# Editing a helical minibinder against a Butyricimonas XRE family regulator

The target, an XRE family transcriptional regulator from Butyricimonas (possibly a single domain of it): MKTKVQLYTSEKAKQYRLDADMSLRYLGDCLNVSHTFIHDVEDPEKDQAYNLNHINELAKIFKCTLWDFIPEKPL

The starting binder, an 89-residue minibinder: SPPMTDEERDQWDLASMYLQIMLAEIASGEATLAGLSEETRARMRQHAEIFRELRRKHSDEALQEIIEEQGGDFTLDDLEALVDRILNS

This is the structural model for those sequences.
């Protein structure tokens, strides 16, 4: 079960991916992970989550800040 | 030591990630504690207080395991040093 922060991060990253019209495979290739990993991270019912190394790469890929993937206020 | 509740785990995830990112920005020279807005200082103090509360209640081993899963470059002790700076400023 993902934590609330992990869910927040996954939802924000999915929003960026869809806004950029990227496939699961394309993003997986960018992060050097399988498309299955991306699929599972984006599934709120799965345990997989992005770590800080992934989040740092996501910020580079989407040209945004790491803070975009972290809640601004306590959950 | 008692196991972490879901609420405590959520609090720890956010506080430890927030502090790790802030520490990375300070270490790289992208930010300073003196340069933070009042709102950001208040939020940092909030997370620093949560960090201390949970560290008193739970084992270092359990807390460090979560930090390691988060994949950052910093240890529990590194974050404690930042927390000290925040709470003593």
């Amino acid at each position: 079960m993902k934590t609330k922060v992990q869910l927040y991060t996954s939802e924000k990253a999915k929003q960026y991916r869809l806004d950029a019209d990227m496939s699961l495979r394309y993003l997986g290739d960018c992060l050097n992970v399988s498309h299955t990993f991306i699929h599972d991270v984006e599934d709120p019912e799965k345990d997989q989550a992005y770590n800080l190394n992934h989040i740092n790469e996501l910020a580079k890929i989407f040209k945004c800040t790491l803070w975009d993937f972290i809640p601004e206020k306590p959950l | 030591s008692p196991p972490m509740t879901d609420e405590e785990r959520d609090q720890w995830d956010l506080a430890s990630m927030y502090l790790q990112i802030m520490l990375a920005e300070i270490a790289s020279g992208e930010a300073t504690l003196a340069g933070l807005s009042e709102e950001t200082r208040a939020r940092m103090r909030q997370h620093a207080e949560i960090f201390r509360e949970l560290r008193r209640k739970h084992s270092d081993e359990a807390l460090q395991e979560i930090i390691e899963e988060q994949g950052g470059d910093f240890t529990l002790d590194d974050l404690e040093a930042l927390v000290d700076r925040i709470l003593n400023s």

The site combined the target's N-terminal stretch around Thr3, Lys4 and Val5, a hydrophobic patch formed by Leu52, Leu66, Trp67 and Ile70, and the C-terminal loop from Pro71 to Leu75. The binder's first helix lay across it, with further contacts from the second and third.

All structures and binding outcomes here came from computer prediction, not from experiments. Each design was made from, and compared with, the best one so far, called the reference.

## p.Leu14Pro/p.Glu25Ala

Think of this pair as a large downgrade to predicted binding. In the binder's first helix, Leu14 had packed against the target's Val5, Pro71 and Pro74, and Glu25 had hydrogen-bonded to the target's Trp67. No reliable pose emerged. Proline tends to break helices and alanine cannot supply that bond, so either could have been responsible.

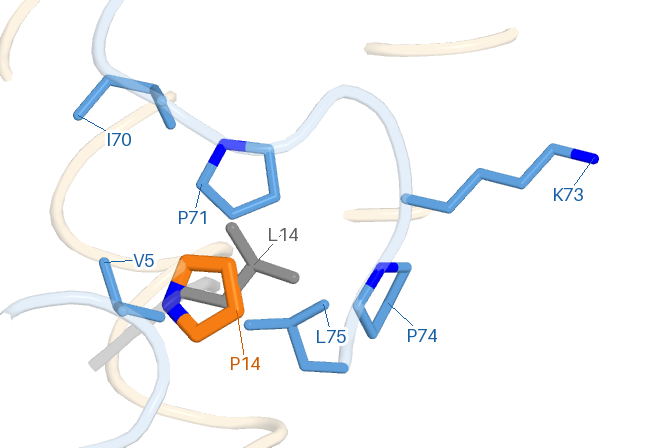
The p.Leu14Pro edit near target Val5, Pro71 and Pro74, with the old side chain gray, the new one orange and target residues blue. These views use one predicted model apiece and draw its polar contacts as dashes; the discussion ignores those that don't recur across predictions.

## p.Leu14Phe/p.Gln46Asn

With these edits, the modelled complex seemed far more loosely bound, and its arrangement was uncertain. Phenylalanine kept position 14 hydrophobic, but its rigid ring may have fitted poorly between the target's valine and prolines. Gln46, in the binder's second helix, had only grazed target Pro74.

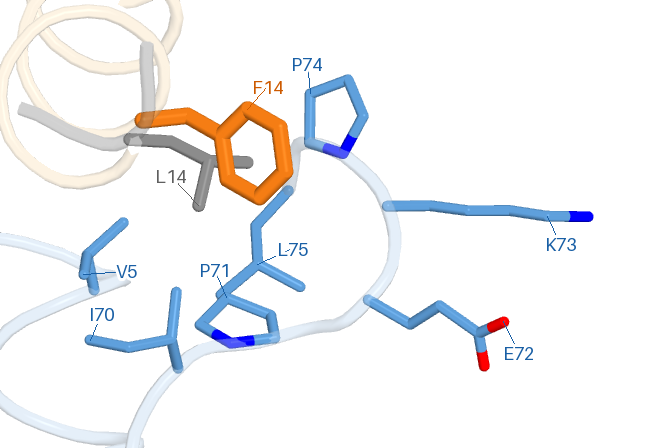
The p.Leu14Phe edit among target Val5, Pro71 and Pro74.

## p.Arg9Lys/p.Gly72Arg

All told, this variant was predicted to bind much more weakly. Binder Arg9 had rested on target Thr3, and Gly72, in a binder loop, had brushed target Leu52. The new design could not be placed with confidence. Lysine preserved the charge, but replacing glycine may have strained the loop, since glycine allows backbone angles that other residues resist.

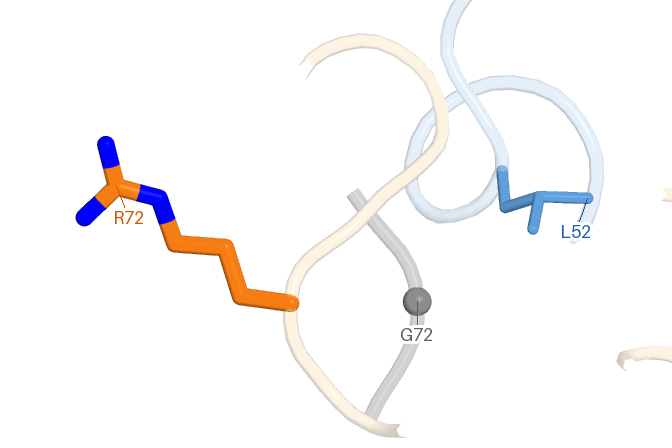
The p.Gly72Arg edit beside target Leu52, with the variant laid onto the earlier design's pose.

## p.Glu25Met/p.Gln46Glu

Against the reference, this pair came out far worse in predicted binding, with no dependable pose. Methionine could in principle cover target Trp67, but it lacks the carboxylate that had hydrogen-bonded there. Glu46 also added a charge where the binder had skimmed the target's nonpolar Pro74.

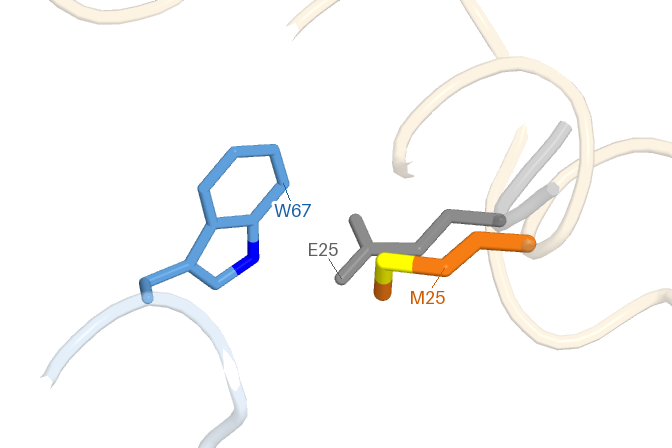
The p.Glu25Met edit beside target Trp67.

## p.Leu14Tyr/p.Arg43Lys

Put simply, these edits were expected to make the binder stick much less tightly. Its position became unclear. Tyrosine may have crowded the space Leu14 had filled, while lysine shortened a second-helix side chain that had packed on target Glu72 and hydrogen-bonded to its backbone.

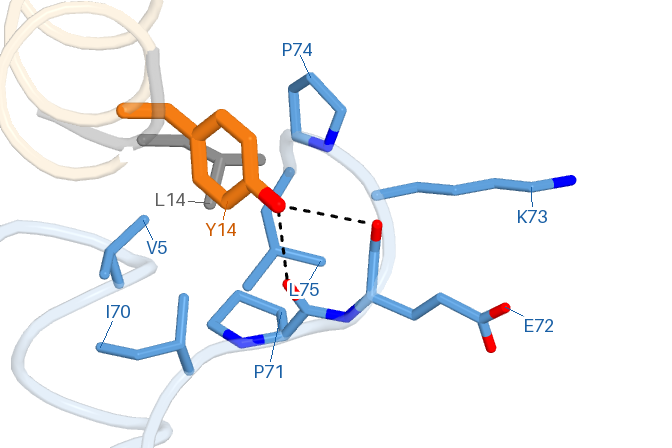
The p.Leu14Tyr edit among target Val5, Pro71 and Pro74.

## p.Arg9Leu/p.Leu14Gln

This variant bound far worse in the prediction. Binder Gln14 still packed on target Val5 and Pro74, and it hydrogen-bonded to the backbone of Pro71, Lys73 and Leu75. However, binder Leu9 lost Arg9's contact with Thr3, and Asp13 slipped off Val5. A buried amide must give up its bonds to water, so the new hydrogen bonds may have brought little net gain.

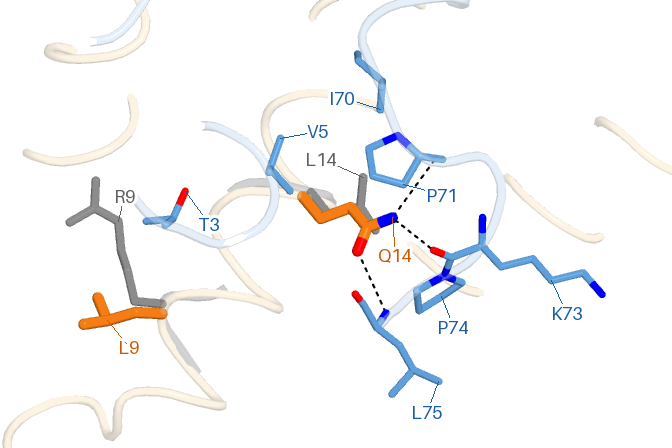
The p.Leu14Gln and p.Arg9Leu edits near target Thr3, Val5, Pro71, Lys73 and Leu75.

## p.Met17Trp/p.Gln70Ala

Think of this combination as a major setback for computed binding. Binder Met17 had packed on target Leu52, and Gln70, in the third helix, had made a backbone-to-backbone hydrogen bond with the same residue. No trustworthy complex formed. Alanine can still make such a bond, which made tryptophan's bulk the likelier cause, though this was not tested separately.

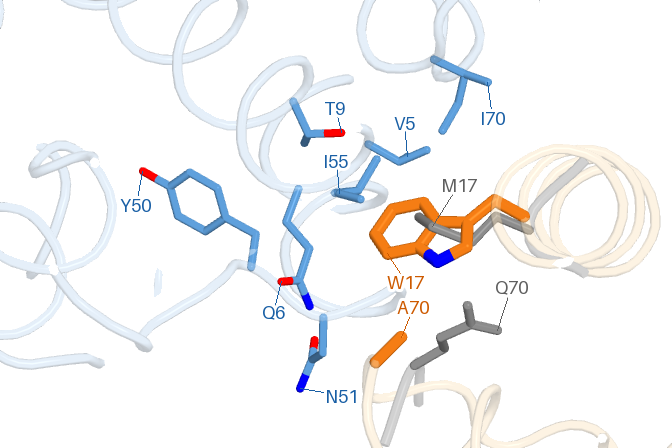
The p.Met17Trp and p.Gln70Ala edits near target Val5, Asn51 and Ile70.

## p.Met22Arg/p.Gln64Glu

With these edits, the predicted complex seemed far more tightly bound, and the design became the reference. Binder Arg22, in the first helix, packed on target Trp67 as methionine had. Arginine's flat, positive tip suits an aromatic ring, which may have helped. Position 64, in the third helix, made no lasting contact before or after. Elsewhere, binder Arg43 gained packing on target Lys73, and Ile50 on Pro74. Neither edit was tried alone, so the credit belonged to the pair.

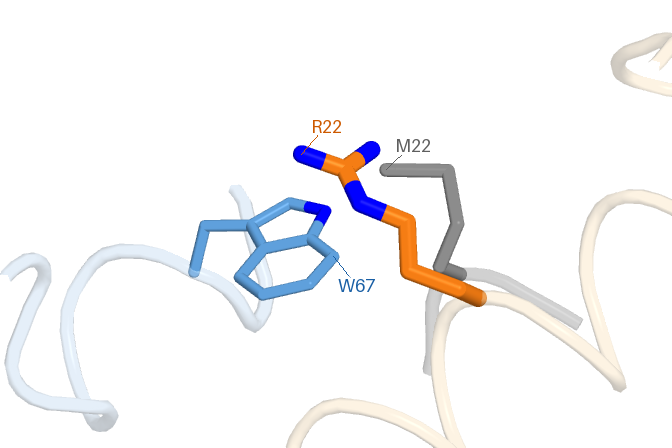
The p.Met22Arg edit beside target Trp67.

## p.Asp13Lys/p.Glu25Gln

All told, this variant was computed to bind much more weakly, without a settled pose. Binder Asp13 had hydrogen-bonded to target Thr3 and packed on Thr3 and Val5, and lysine replaced that short acceptor with a long, positive donor. Gln25 kept glutamate's shape but removed the charge next to target Trp67.

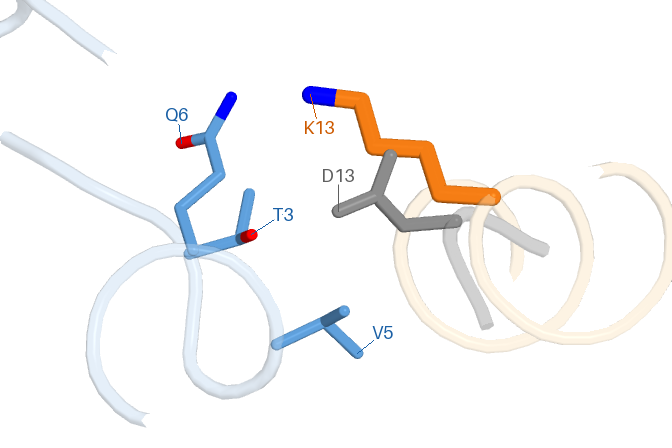
The p.Asp13Lys edit near target Thr3, Val5 and Gln6.

## p.Gln20Trp/p.Glu25Phe

Compared with the reference, predicted binding was far worse. Binder Trp20 packed on target Leu52 as glutamine had, while Phe25 gave up Trp67 and its hydrogen bond for Leu66. Binder Gln70 gained packing on Leu52, but Ile21 lost it, Leu14 left Leu75, and Arg43 left Lys73. The added rings may have nudged the binder out of its fit.

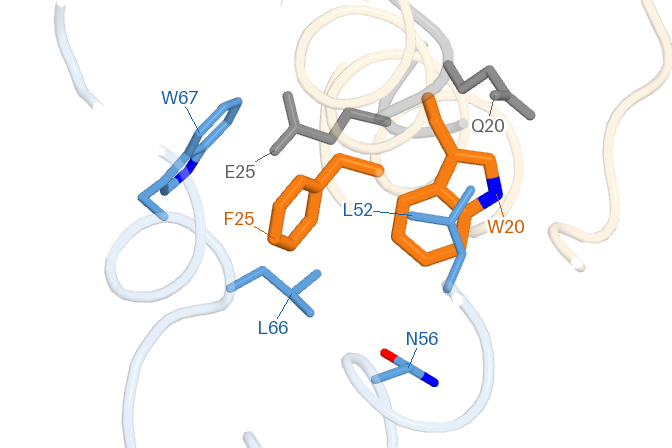
The p.Gln20Trp and p.Glu25Phe edits near target Leu52, Leu66 and Trp67.

## p.Asp10Glu/p.Glu25Lys

Put simply, this pair loosened the predicted grip greatly and left the pose unresolved. Binder Asp10 had hydrogen-bonded to the backbone of target Lys4, a spacing that the longer glutamate may have overshot. Lys25 could not accept a hydrogen bond from target Trp67.

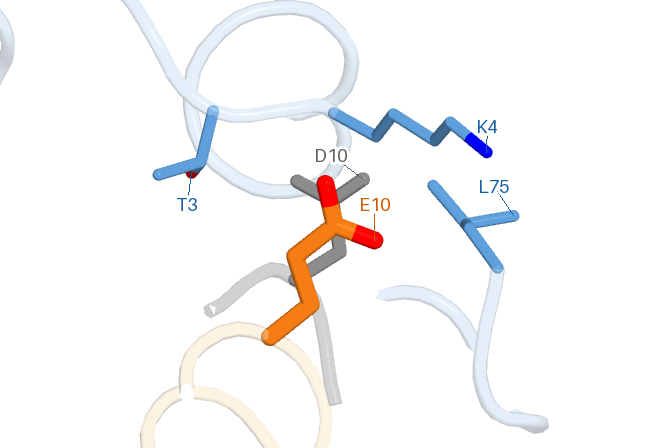
The p.Asp10Glu edit near target Thr3, Lys4 and Leu75.

## p.Gln20Asp/p.Gln46Pro

This variant was predicted to bind far worse, and no convincing placement was found. Binder Gln20 had packed on target Leu52, and Gln46 by now packed on Pro74. A short, charged aspartate is a poor partner for leucine, and proline probably disturbed the binder's second helix.

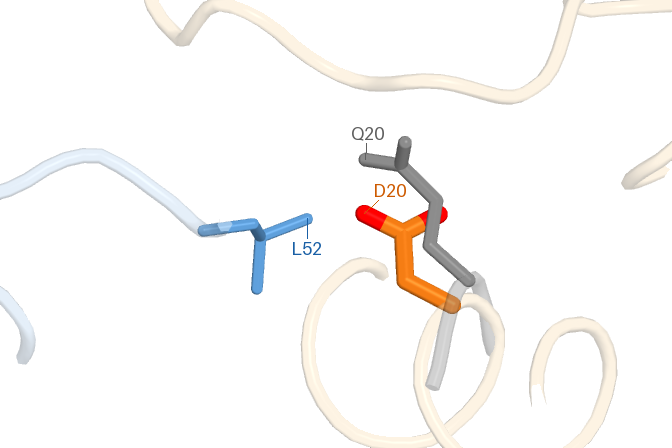
The p.Gln20Asp edit beside target Leu52, with the variant laid onto the earlier design's pose.

## p.Arg43Ser/p.Glu69Arg

Think of this pair as an upgrade to predicted binding, and it became the reference. Binder Ser43 gave up arginine's backbone hydrogen bond and only brushed target Glu72 and Lys73. Meanwhile, binder Arg22 formed a salt bridge with Glu72, perhaps because the long side chain at 43 had made way. Arg69, in the third helix, grazed target Asn51 as glutamate had, and now also Thr3 and Gln6. Binder Arg9 stopped packing on Thr3, and Glu25 on Trp67. Which edit drove the gain remained open.

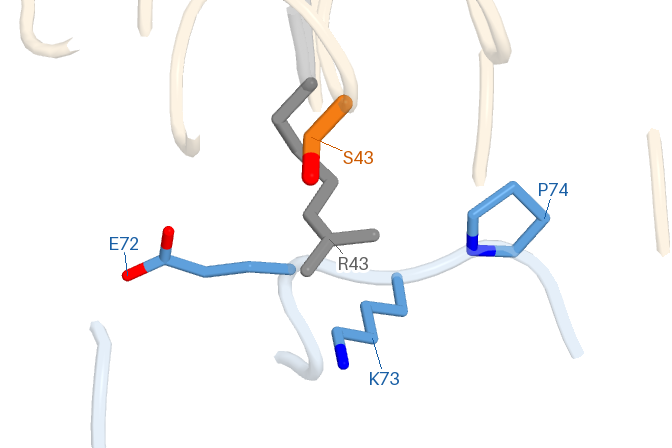
The p.Arg43Ser edit near target Glu72, Lys73 and Pro74.

## p.Asp10Ser/p.Ser43Thr

With these edits, the modelled complex seemed about as tightly bound, so the reference stayed. Binder Ser10 kept aspartate's packing and backbone hydrogen bond with target Lys4, suggesting that a short polar group sufficed. Thr43 remained peripheral. Binder Asp6 gained packing on target Met1, and Met17 on Val5, while Ile21 left Ile70. Glu25 also lost its hydrogen bond to Trp67, so that bond was apparently not indispensable here.

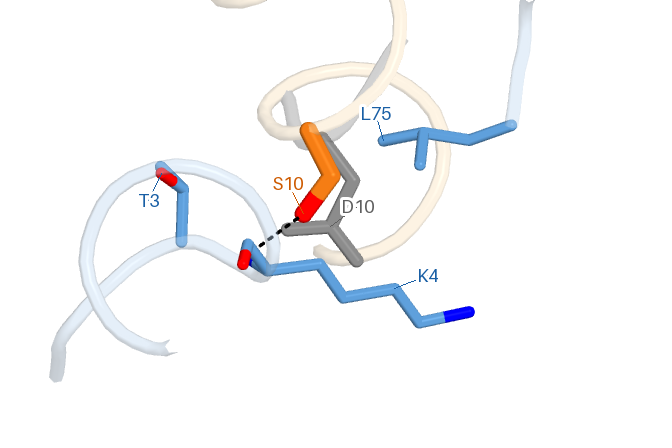
The p.Asp10Ser edit near target Thr3, Lys4 and Leu75.

## p.Leu14Met/p.Gln46His

All told, this variant was expected to bind more weakly. Binder Met14 kept target Val5, Pro71 and Leu75 but missed Pro74. His46 packed on that proline as glutamine had, yet binder Ile50 came off it, and His47 lost a hydrogen bond to the backbone of target Glu72. Binder Ser43 picked up a bond to that backbone, and Glu39 formed a salt bridge with target Lys73. These gains apparently did not repay the poorer enclosure of Pro74.

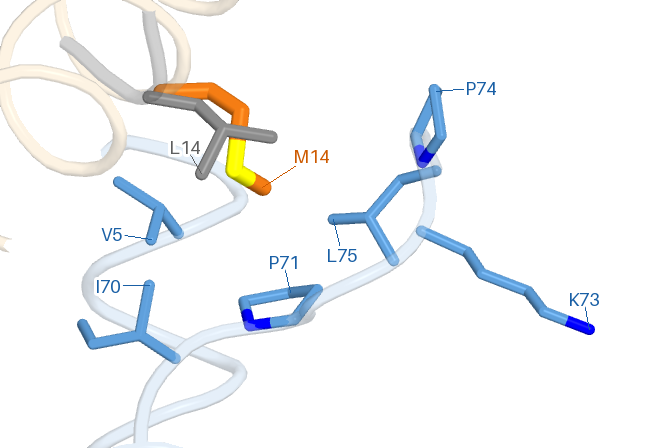
The p.Leu14Met edit among target Val5, Pro71, Pro74 and Leu75.

## p.Leu14Asp/p.Ile21Leu

Set against the reference, this design was worse in computed binding. Binder Asp14 touched only target Leu75, hydrogen-bonding to its backbone. Leu21, also in the first helix, kept Leu66, Trp67 and Ile70 but lost Leu52. At target Glu72, the Arg22 salt bridge and the His47 hydrogen bond disappeared. New contacts from binder Glu25, Ser43 and His47 did not seem to offset the thinner hydrophobic packing.

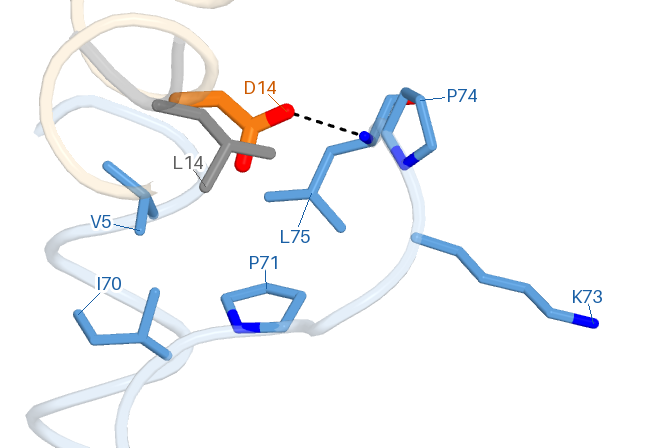
The p.Leu14Asp edit near target Val5, Pro71, Pro74 and Leu75.

## p.Glu39Ile/p.Ser43Asp

Put simply, the binder was predicted to stick much as before, and these edits were not kept. Position 39, in the second helix, only skimmed target Lys73 with either side chain. Binder Asp43 formed a salt bridge with Lys73 but also sat near the negative Glu72, so attraction and repulsion may have cancelled.

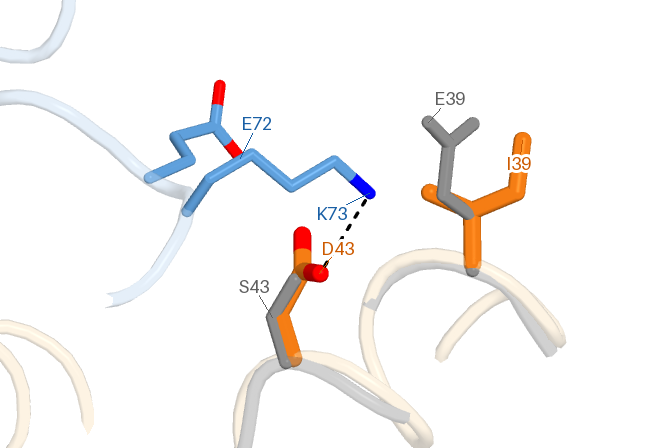
The p.Ser43Asp and p.Glu39Ile edits near target Glu72 and Lys73.

## p.Asp6Glu/p.Gly71Ala

This variant bound about as well in the model, leaving the reference unchanged. Binder Glu6 lost aspartate's faint touch on target Met1. In the binder's loop, Ala71 packed on target Asn51, where glycine had grazed Asn51 and Asn53. Both changes lay at the edge of the interface, where little seemed to be at stake.

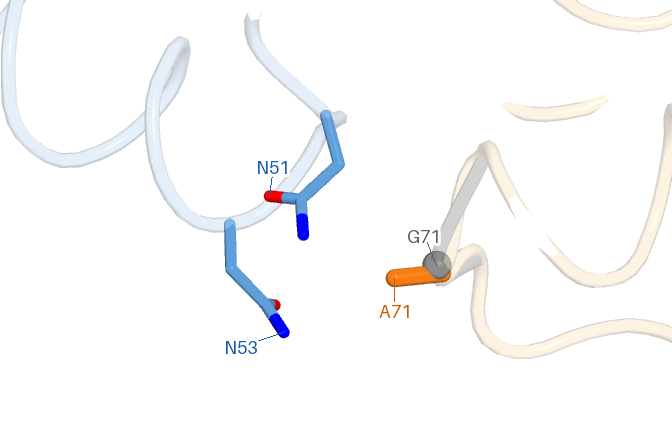
The p.Gly71Ala edit near target Asn51 and Asn53.

## p.Thr40Arg/p.Arg69His

Think of this pair as a downgrade to predicted binding. In the binder's second helix, Thr40 had hardly reached target Glu72, whereas Arg40 formed a salt bridge with it and packed on Trp67. Binder Tyr18 and Ser43 also gained hydrogen bonds to Glu72. His69 still grazed target Asn51 but no longer Thr3 or Gln6. The contacts did not explain the decline, though the lost charge at 69 or competition with Arg22 might have contributed.

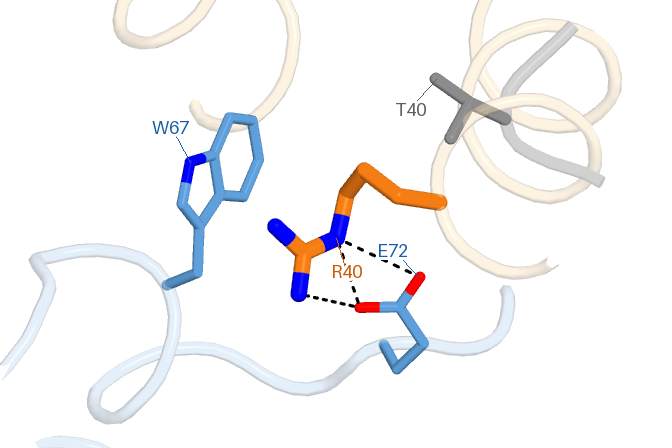
The p.Thr40Arg edit near target Trp67 and Glu72.

## The final design

The best design carried p.Met22Arg/p.Arg43Ser/p.Gln64Glu/p.Glu69Arg. It was predicted to bind far better than the start, with a confidently modelled interface.

Its sequence: SPPMTDEERDQWDLASMYLQIRLAEIASGEATLAGLSEETRASMRQHAEIFRELRRKHSDEALEEIIERQGGDFTLDDLEALVDRILNS

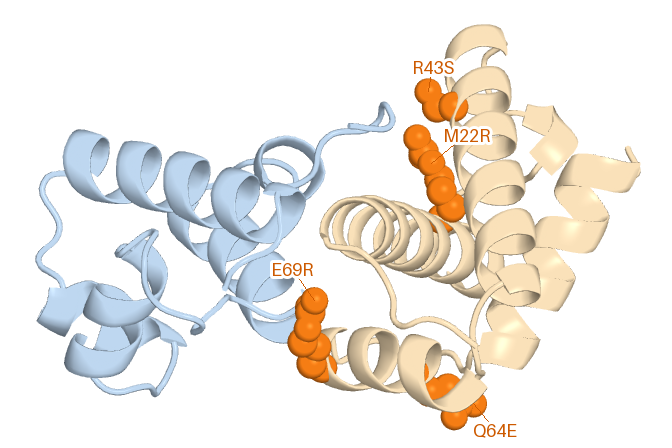
The whole final complex, with the target pale blue, the binder pale orange and the side chains that differ from the start as orange spheres.

## What this target wants from a binder

The predictions favored a first helix with closely fitting hydrophobic side chains: Leu14 against target Val5, Pro71, Pro74 and Leu75, Met17 against Leu52 and Ile70, and Ile21 against Leu52, Leu66, Trp67 and Ile70. Every design that replaced Leu14 fared worse, although each carried a second edit.

Around that core, they favored a short polar residue at binder position 10 for the backbone of target Lys4, Asp13 for Thr3, Gln20 on Leu52, and Tyr18 and Arg22 spanning Trp67 and Glu72. Every design replacing Glu25, beside Trp67, also fared worse. Binder Gln46, His47 and Ile50 enclosed target Pro74, while the backbone of Gln70 bonded to Leu52. Small residues were tolerated at position 43, and Glu64 and Arg69 were worth retaining as members of the successful pairs.

The predictions argued against prolines within the helices, large rings at binder positions 14, 17, 20 and 25, and trading hydrophobic packing for polar contacts. Extra hydrogen bonds or salt bridges to the target's C-terminal loop did not reliably improve predicted binding.